Engineer: An arginine sits beside a patch of leucines on our target, a bacterial ArsC family transcriptional regulator. The binder is an antibody Fv.

The target sequence is: MDDNEFSYELRLIHKDNPKANEVREWMKKSGLDLKRFFNTNGKVFKELNLKVRWASLSEEELLSLLESDGMLHKRPVLVGDDFVLTGFKLAEWESKLKG

The starting design is: VH: EVQLQQSGTVLARPGASVKMSCEASGYTFTDKDMHWLKKRPGQGLEWIGTIDPEDGETSYNQRFKGKAKLTAVTSTSTAYMELSSLTNEDSAVYYCTRGKLRSLNHHTMDYWGQGTTLTVSS VL: DIQMTQTTSSLSASLGDRVTISCRASQDVRYGLTWYQQKPDGTVKLLIYYSFLLQSGVPSRFSGSGSGTDYSLTISNLEQEDVANYFCQQTKSSVATFGGGTKLEIK

Analyst: Numbering is sequential along each chain. Residues labelled heavy or light are the antibody's, and the rest are the target's. Initially, light Tyr50, Phe52 and Leu53 in CDR-L2 cover the target's Arg53, Leu57, Glu61, Leu65 and Ser68. Light Tyr31 meets Ser64, and heavy Leu101 meets Glu47. Every structure and change in binding here is computed, not measured.

Engineer: Could light R30Q boost affinity for the target?

Analyst: No, predicted binding stays level. Neither arginine nor glutamine makes a lasting contact from this CDR-L1 position, so the starting design stays.

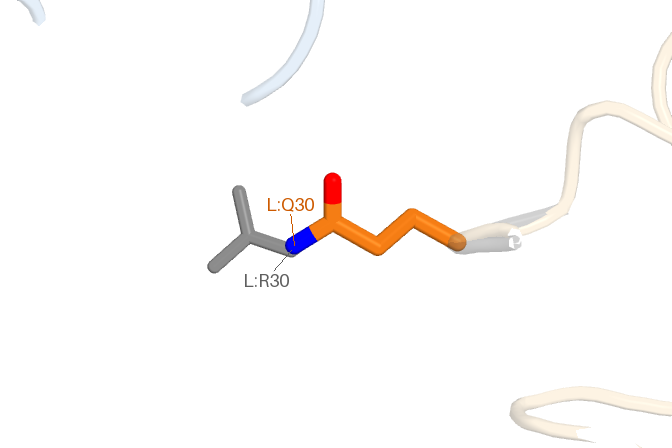
Light R30Q with the old binder laid onto the new pose, old side chain gray and new orange, and no target residue (blue in these close-ups) near enough to draw. In every panel, a dashed line is a polar contact in that particular model; a bond that most other predictions lack is treated as absent in the text.

Engineer: What is the expected affinity change for light G32K?

Analyst: A predicted increase. Glycine offers no contact, while lysine reaches the target's Asp69 and forms a salt bridge, the likely source of the gain. Nearby, light Arg30 gains a hydrogen bond to the Glu67 backbone, light Tyr31 reaches Ser68, and light Tyr50 reaches Leu48. This becomes the best design so far.

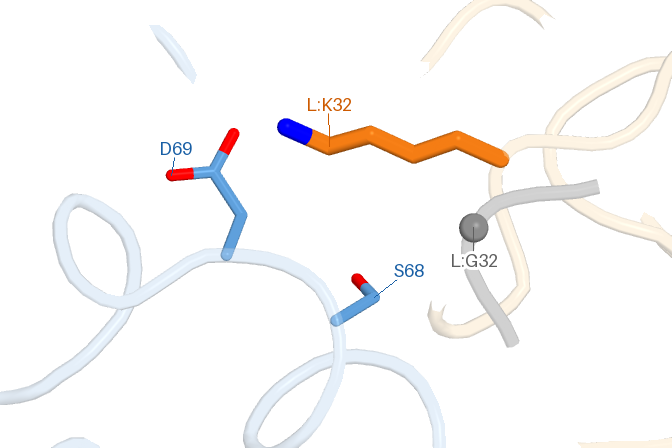
Light G32K beside the target's Ser68 and Asp69.

Engineer: What would you expect from light K32G/F52L?

Analyst: Much weaker predicted binding, with no reliable placement on the target. The mutant gives up the Asp69 salt bridge and the ring lying against Leu57, Glu61, Ser64 and Leu65. Both losses may matter.

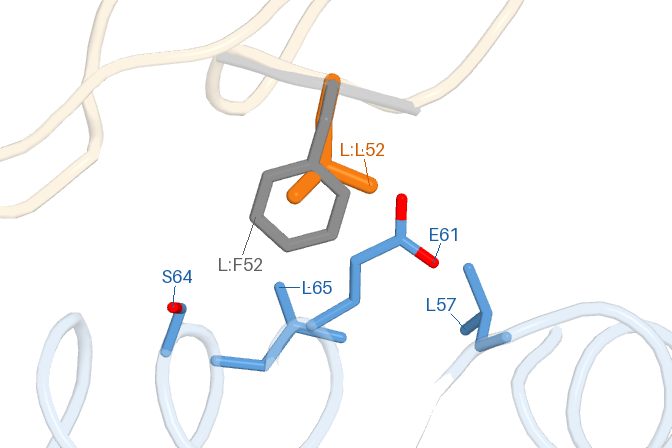
Light F52L, laid onto the earlier pose, by the target's Leu57, Glu61, Ser64 and Leu65.

Engineer: Is heavy L101Y with light Y31K stronger or weaker than the best design so far?

Analyst: Far weaker in the prediction. Heavy Leu101 in CDR-H3 rests against Glu47, and light Tyr31 against Ser64, Glu67 and Ser68. With a bulkier group at one and a charge at the other, the pose becomes uncertain, and I can't separate their effects.

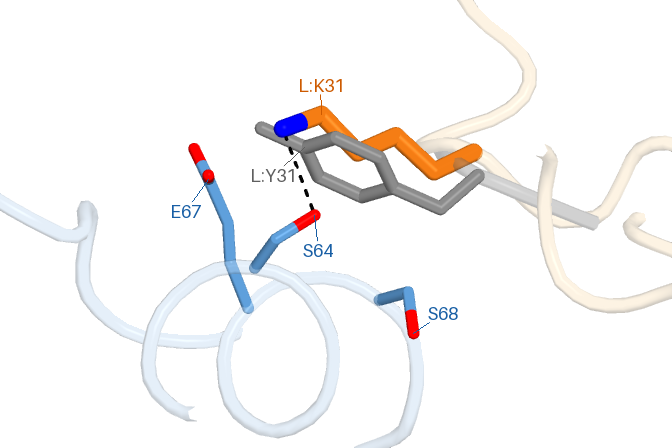
Light Y31K near the target's Ser64, Glu67 and Ser68.

Engineer: Does light L53F bind more tightly or more loosely?

Analyst: Much more loosely, as modelled. Light Leu53 nestles among the target's Leu48, Arg53 and Leu57. Phenylalanine is also hydrophobic, yet yields no dependable pose, which suggests that a larger, rigid ring doesn't fit.

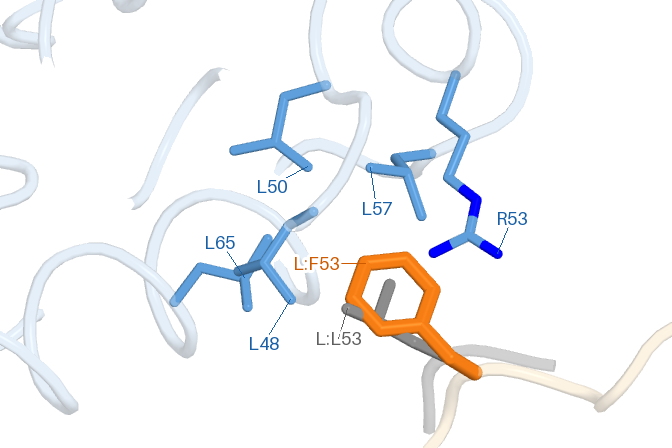
Light L53F among the target's Leu48, Arg53, Leu57 and Leu65.

Engineer: Could light D28N/Y50W/F52Y improve binding?

Analyst: No, it is predicted to reduce it sharply, leaving the pose unresolved. Light Asp28 only grazes Lys19, but light Tyr50 lies against Leu48, Leu65 and Ser68 and hydrogen-bonds to Asp69. Tryptophan removes its hydroxyl and adds bulk, while light Phe52 also grows. Crowding is plausible, though no single mutation is isolated.

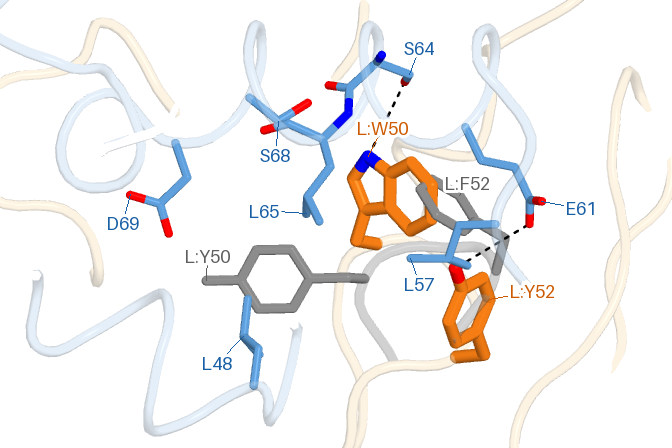
Light Y50W/F52Y by the target's Leu48, Leu57, Leu65 and Asp69.

Engineer: How should affinity change with heavy S103P and light Y50I?

Analyst: The prediction is a decrease. Proline loses heavy Ser103's hydrogen bond to Glu47. Isoleucine at light 50 still touches Leu48 and Leu65, but loses Ser68 and the bond to Asp69. Retaining the leucine contacts apparently doesn't make up for these losses.

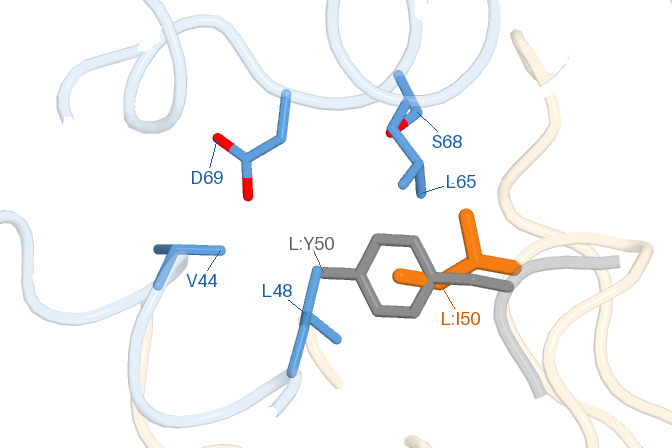
Light Y50I near the target's Leu48, Leu65, Ser68 and Asp69.

Engineer: What should we expect from light F52Y alone?

Analyst: Expect far weaker binding, with no trustworthy pose. The only addition is a hydroxyl on the ring that contacts Leu57, Glu61, Ser64 and Leu65. It may lack room, or be buried without a partner. This mutation could by itself account for the D28N/Y50W/F52Y result.

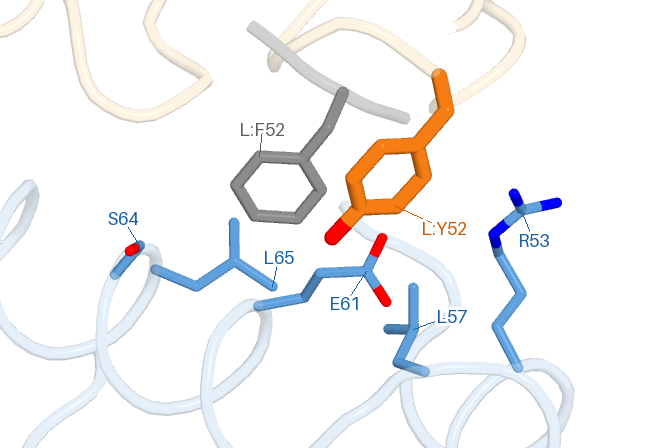
Light F52Y against the target's Leu57, Glu61, Ser64 and Leu65.

Engineer: Is light K32D a stronger or weaker binder?

Analyst: Weaker, by prediction. Aspartate is shorter than lysine and shares Asp69's charge, and that contact disappears. Light Arg30 trades its backbone bond to Glu67 for a salt bridge, while light Tyr31 leaves Ser68 and light Leu53 leaves Leu48. Like the glycine comparison, this points to a preference for positive charge here.

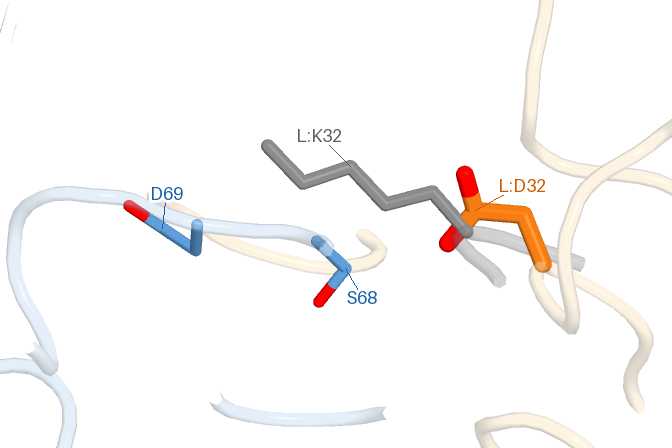
Light K32D beside the target's Ser68 and Asp69.

Engineer: Does heavy L101H/L104V hold the target more tightly or more loosely?

Analyst: More loosely in the model. Histidine keeps heavy Leu101's contact with Glu47 and adds a hydrogen bond to its backbone, but the shorter valine loses heavy Leu104's contact with Val44. The extra bond doesn't secure a gain for the pair.

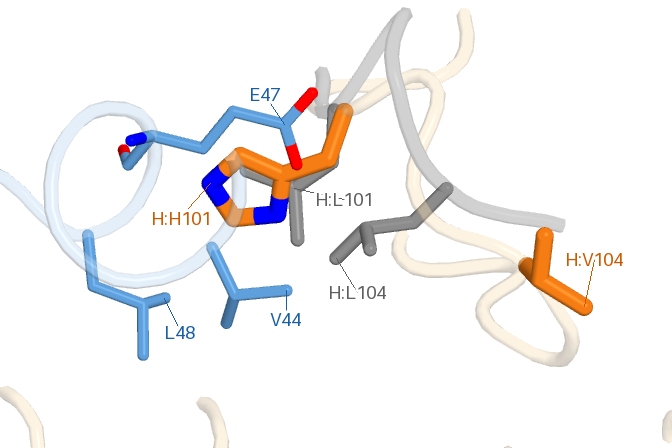
Heavy L101H/L104V by the target's Val44, Glu47 and Leu48.

Engineer: Could light Y49L/Y50D strengthen binding?

Analyst: No, predicted binding drops. Light Tyr49, a framework residue, contacts Leu48 and hydrogen-bonds to Arg53, whereas leucine just brushes Leu48. Aspartate at light 50 keeps only Leu65, and its charge probably suits neither the leucines nor Asp69. Light Tyr31 also loses Glu67 and Ser68.

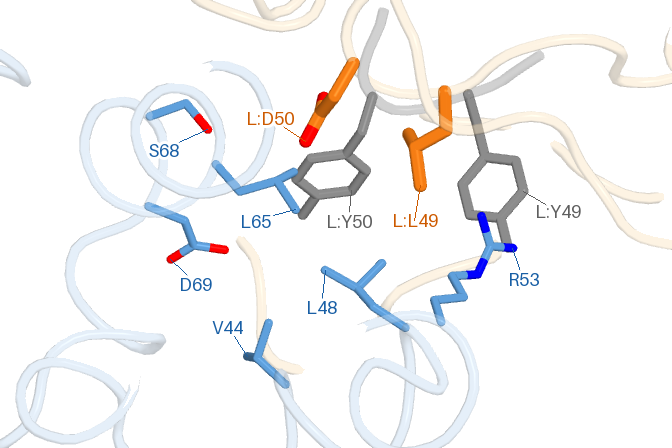
Light Y49L/Y50D near the target's Leu48, Arg53, Leu65 and Asp69.

Engineer: What affinity change is expected for heavy R102E/S103I with light L53F?

Analyst: A large predicted decrease, with no settled pose. Glutamate replaces an arginine that skims the acidic Glu47, and isoleucine can't reproduce heavy Ser103's side-chain hydrogen bonding. But light L53F is this damaging alone, so we learn little about the heavy mutations.

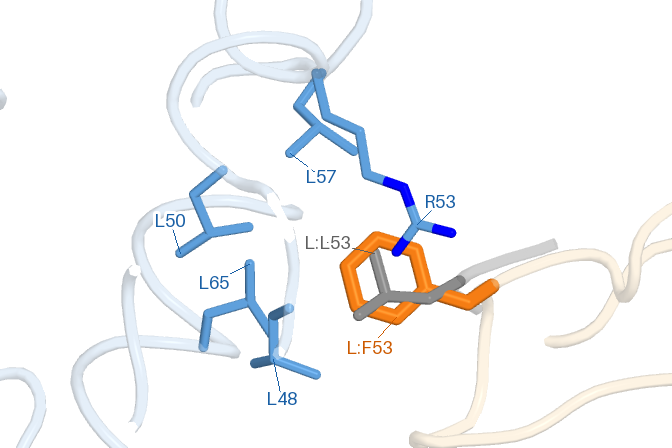
Light L53F by the target's Leu48, Arg53 and Leu57.

Engineer: What would you expect with light K32G/L53F/L54R?

Analyst: Expect much weaker binding, again without a credible pose. The Asp69 salt bridge goes, and the suspect ring returns at light 53. Light Leu54 bonds to the target's Arg53 through its backbone, which arginine could also do, but that effect can't be judged here.

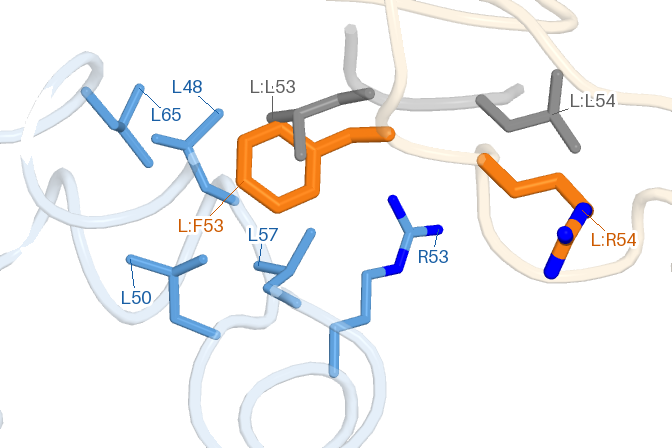
Light L53F/L54R near the target's Leu48, Arg53 and Leu57.

Engineer: Is heavy S103Y/L104T stronger or weaker than the best design so far?

Analyst: Stronger, as predicted. Where serine hydrogen-bonds to Glu47, tyrosine lies against Lys43 and Glu47 and bonds to the latter through its backbone. Threonine keeps leucine's Val44 contact and adds a hydrogen bond to Asp69, so its mix of methyl and hydroxyl seems well suited.

Elsewhere, heavy Arg102 gains a backbone bond to Glu47, light Asp28 pairs with Lys19 but nears the like-charged Glu67, and light Tyr49 leaves Leu48. The two mutations share the credit and are carried forward.

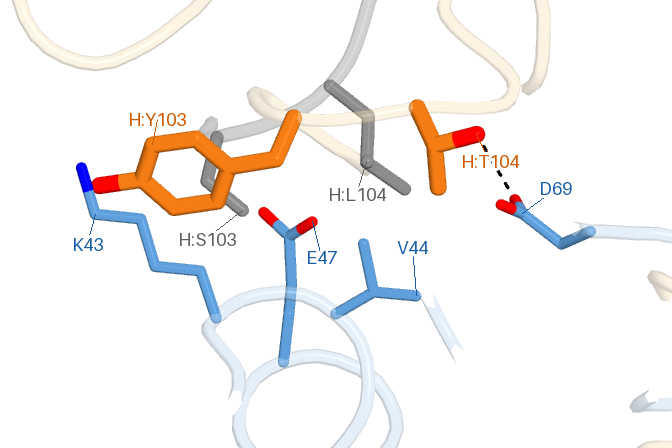
Heavy S103Y/L104T with the target's Lys43, Val44, Glu47 and Asp69.

Engineer: Does light V29I/R30S/Y31V bind more tightly or more loosely?

Analyst: More tightly, the prediction says. Light 29 makes no lasting contact either way. Light Arg30 by now bonds to the backbones of Asn17, Pro18 and Glu67, but sits against the like-charged Lys19. Serine instead rests on Ser68 and bonds to it through its backbone. Valine keeps only Ser64 of light Tyr31's partners.

Light Asp28 loses both its Lys19 salt bridge and its closeness to Glu67, and heavy Thr104 keeps its bond to Asp69 with less packing. Relief of repulsion may help, but the contacts don't fully explain the gain. All three mutations join the best design so far.

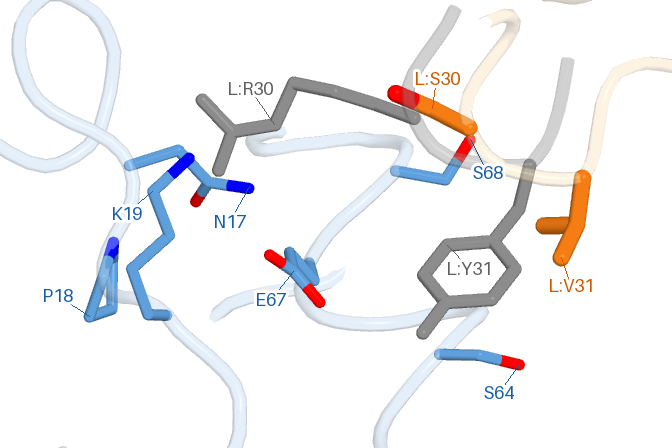
Light R30S/Y31V near the target's Lys19, Ser64, Glu67 and Ser68.

Engineer: Could light V31N/L54I raise affinity?

Analyst: No, it is predicted to lower it. Valine sits against Ser64, while the polar asparagine only grazes Ser64 and Ser68. Isoleucine keeps light Leu54's backbone bond to Arg53, and light Tyr50 regains Ser68. Looser packing at light 31 is a possible cause, though it isn't isolated.

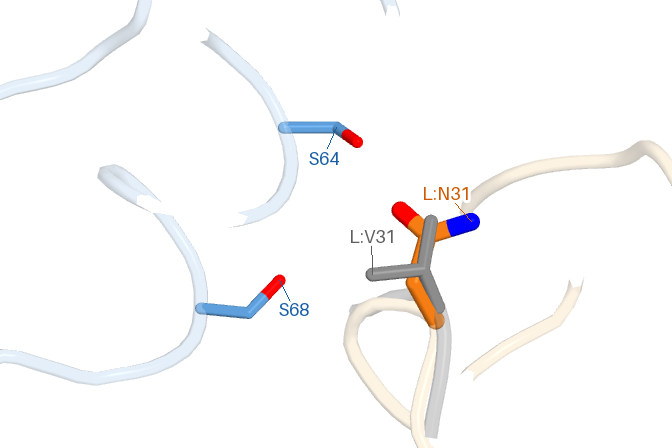
Light V31N beside the target's Ser64 and Ser68.

Engineer: What is the expected change for light F52L/L54R/S94E?

Analyst: A decrease in computed affinity. Leucine at light 52 keeps Glu61 and Leu65 but loses Leu57, probably for lack of reach. Light Arg54 preserves the backbone bond to the target's Arg53, although it brings a like charge. Light 94 in CDR-L3 stays out of steady contact, and light Ser30 loses its bond to Ser68.

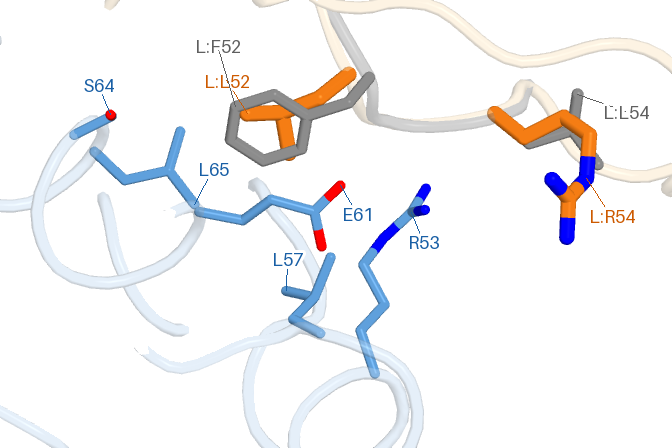
Light F52L/L54R by the target's Arg53, Leu57, Glu61 and Leu65.

Engineer: What would you expect from light Y50R/F52K?

Analyst: Far weaker predicted binding, with no convincing pose. Positive charges might seem to suit Asp69 and Glu61, but the rings they replace also cover Leu48, Leu57 and Leu65. Charged groups are probably poor partners for that hydrophobic surface.

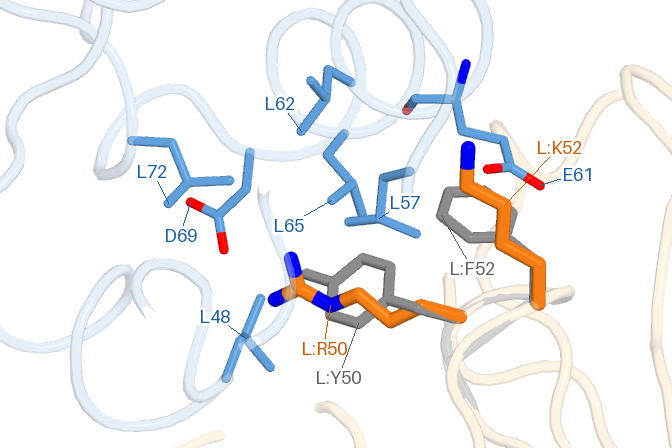
Light Y50R/F52K, laid onto the earlier pose, near the target's Leu48, Leu57, Glu61, Leu65 and Asp69.

Engineer: Which design is best overall?

Analyst: The one carrying heavy S103Y/L104T and light V29I/R30S/Y31V/G32K. It is predicted to bind far better than the start, with a confidently modelled interface.

Its sequence is: VH: EVQLQQSGTVLARPGASVKMSCEASGYTFTDKDMHWLKKRPGQGLEWIGTIDPEDGETSYNQRFKGKAKLTAVTSTSTAYMELSSLTNEDSAVYYCTRGKLRYTNHHTMDYWGQGTTLTVSS VL: DIQMTQTTSSLSASLGDRVTISCRASQDISVKLTWYQQKPDGTVKLLIYYSFLLQSGVPSRFSGSGSGTDYSLTISNLEQEDVANYFCQQTKSSVATFGGGTKLEIK

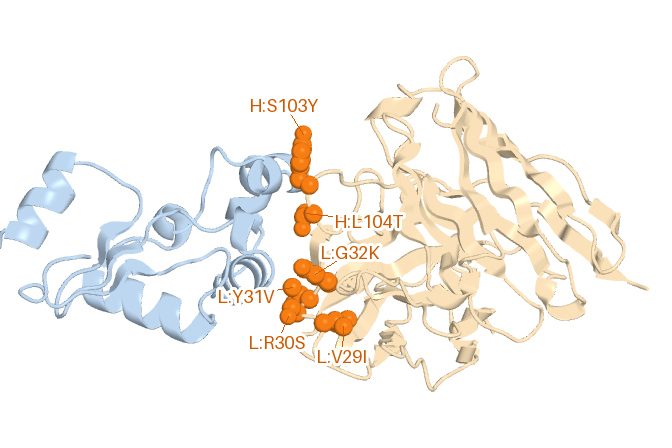
The final complex, target pale blue and binder pale orange, with side chains that differ from the start as orange spheres.

Engineer: So what does this target want from a binder?

Analyst: The predictions favor a close hydrophobic fit over its Leu48, Leu57 and Leu65, supplied by light Tyr50, Phe52 and Leu53. Light Tyr50 also hydrogen-bonds to Asp69, while the light Tyr49 side chain and light Leu54 backbone hold Arg53.

Around that core, they favor lysine at light 32. It first pairs with Asp69, though in the final model it contacts Ser68 and bonds to its backbone. Small light Ser30 and Val31 suit Ser68 and Ser64. In CDR-H3, heavy Leu101 covers Glu47 and Leu48, heavy Arg102 and Tyr103 make backbone bonds to Glu47, that tyrosine's ring reaches toward Lys43, and heavy Thr104 spans Val44 and Asp69. Those CDR-H3 and small CDR-L1 replacements are supported only in groups.

The predictions most clearly disfavor phenylalanine at light 53, tyrosine at light 52 and aspartate at light 32. Combined mutants also argue against shrinking or charging the rings at light 50 and 52.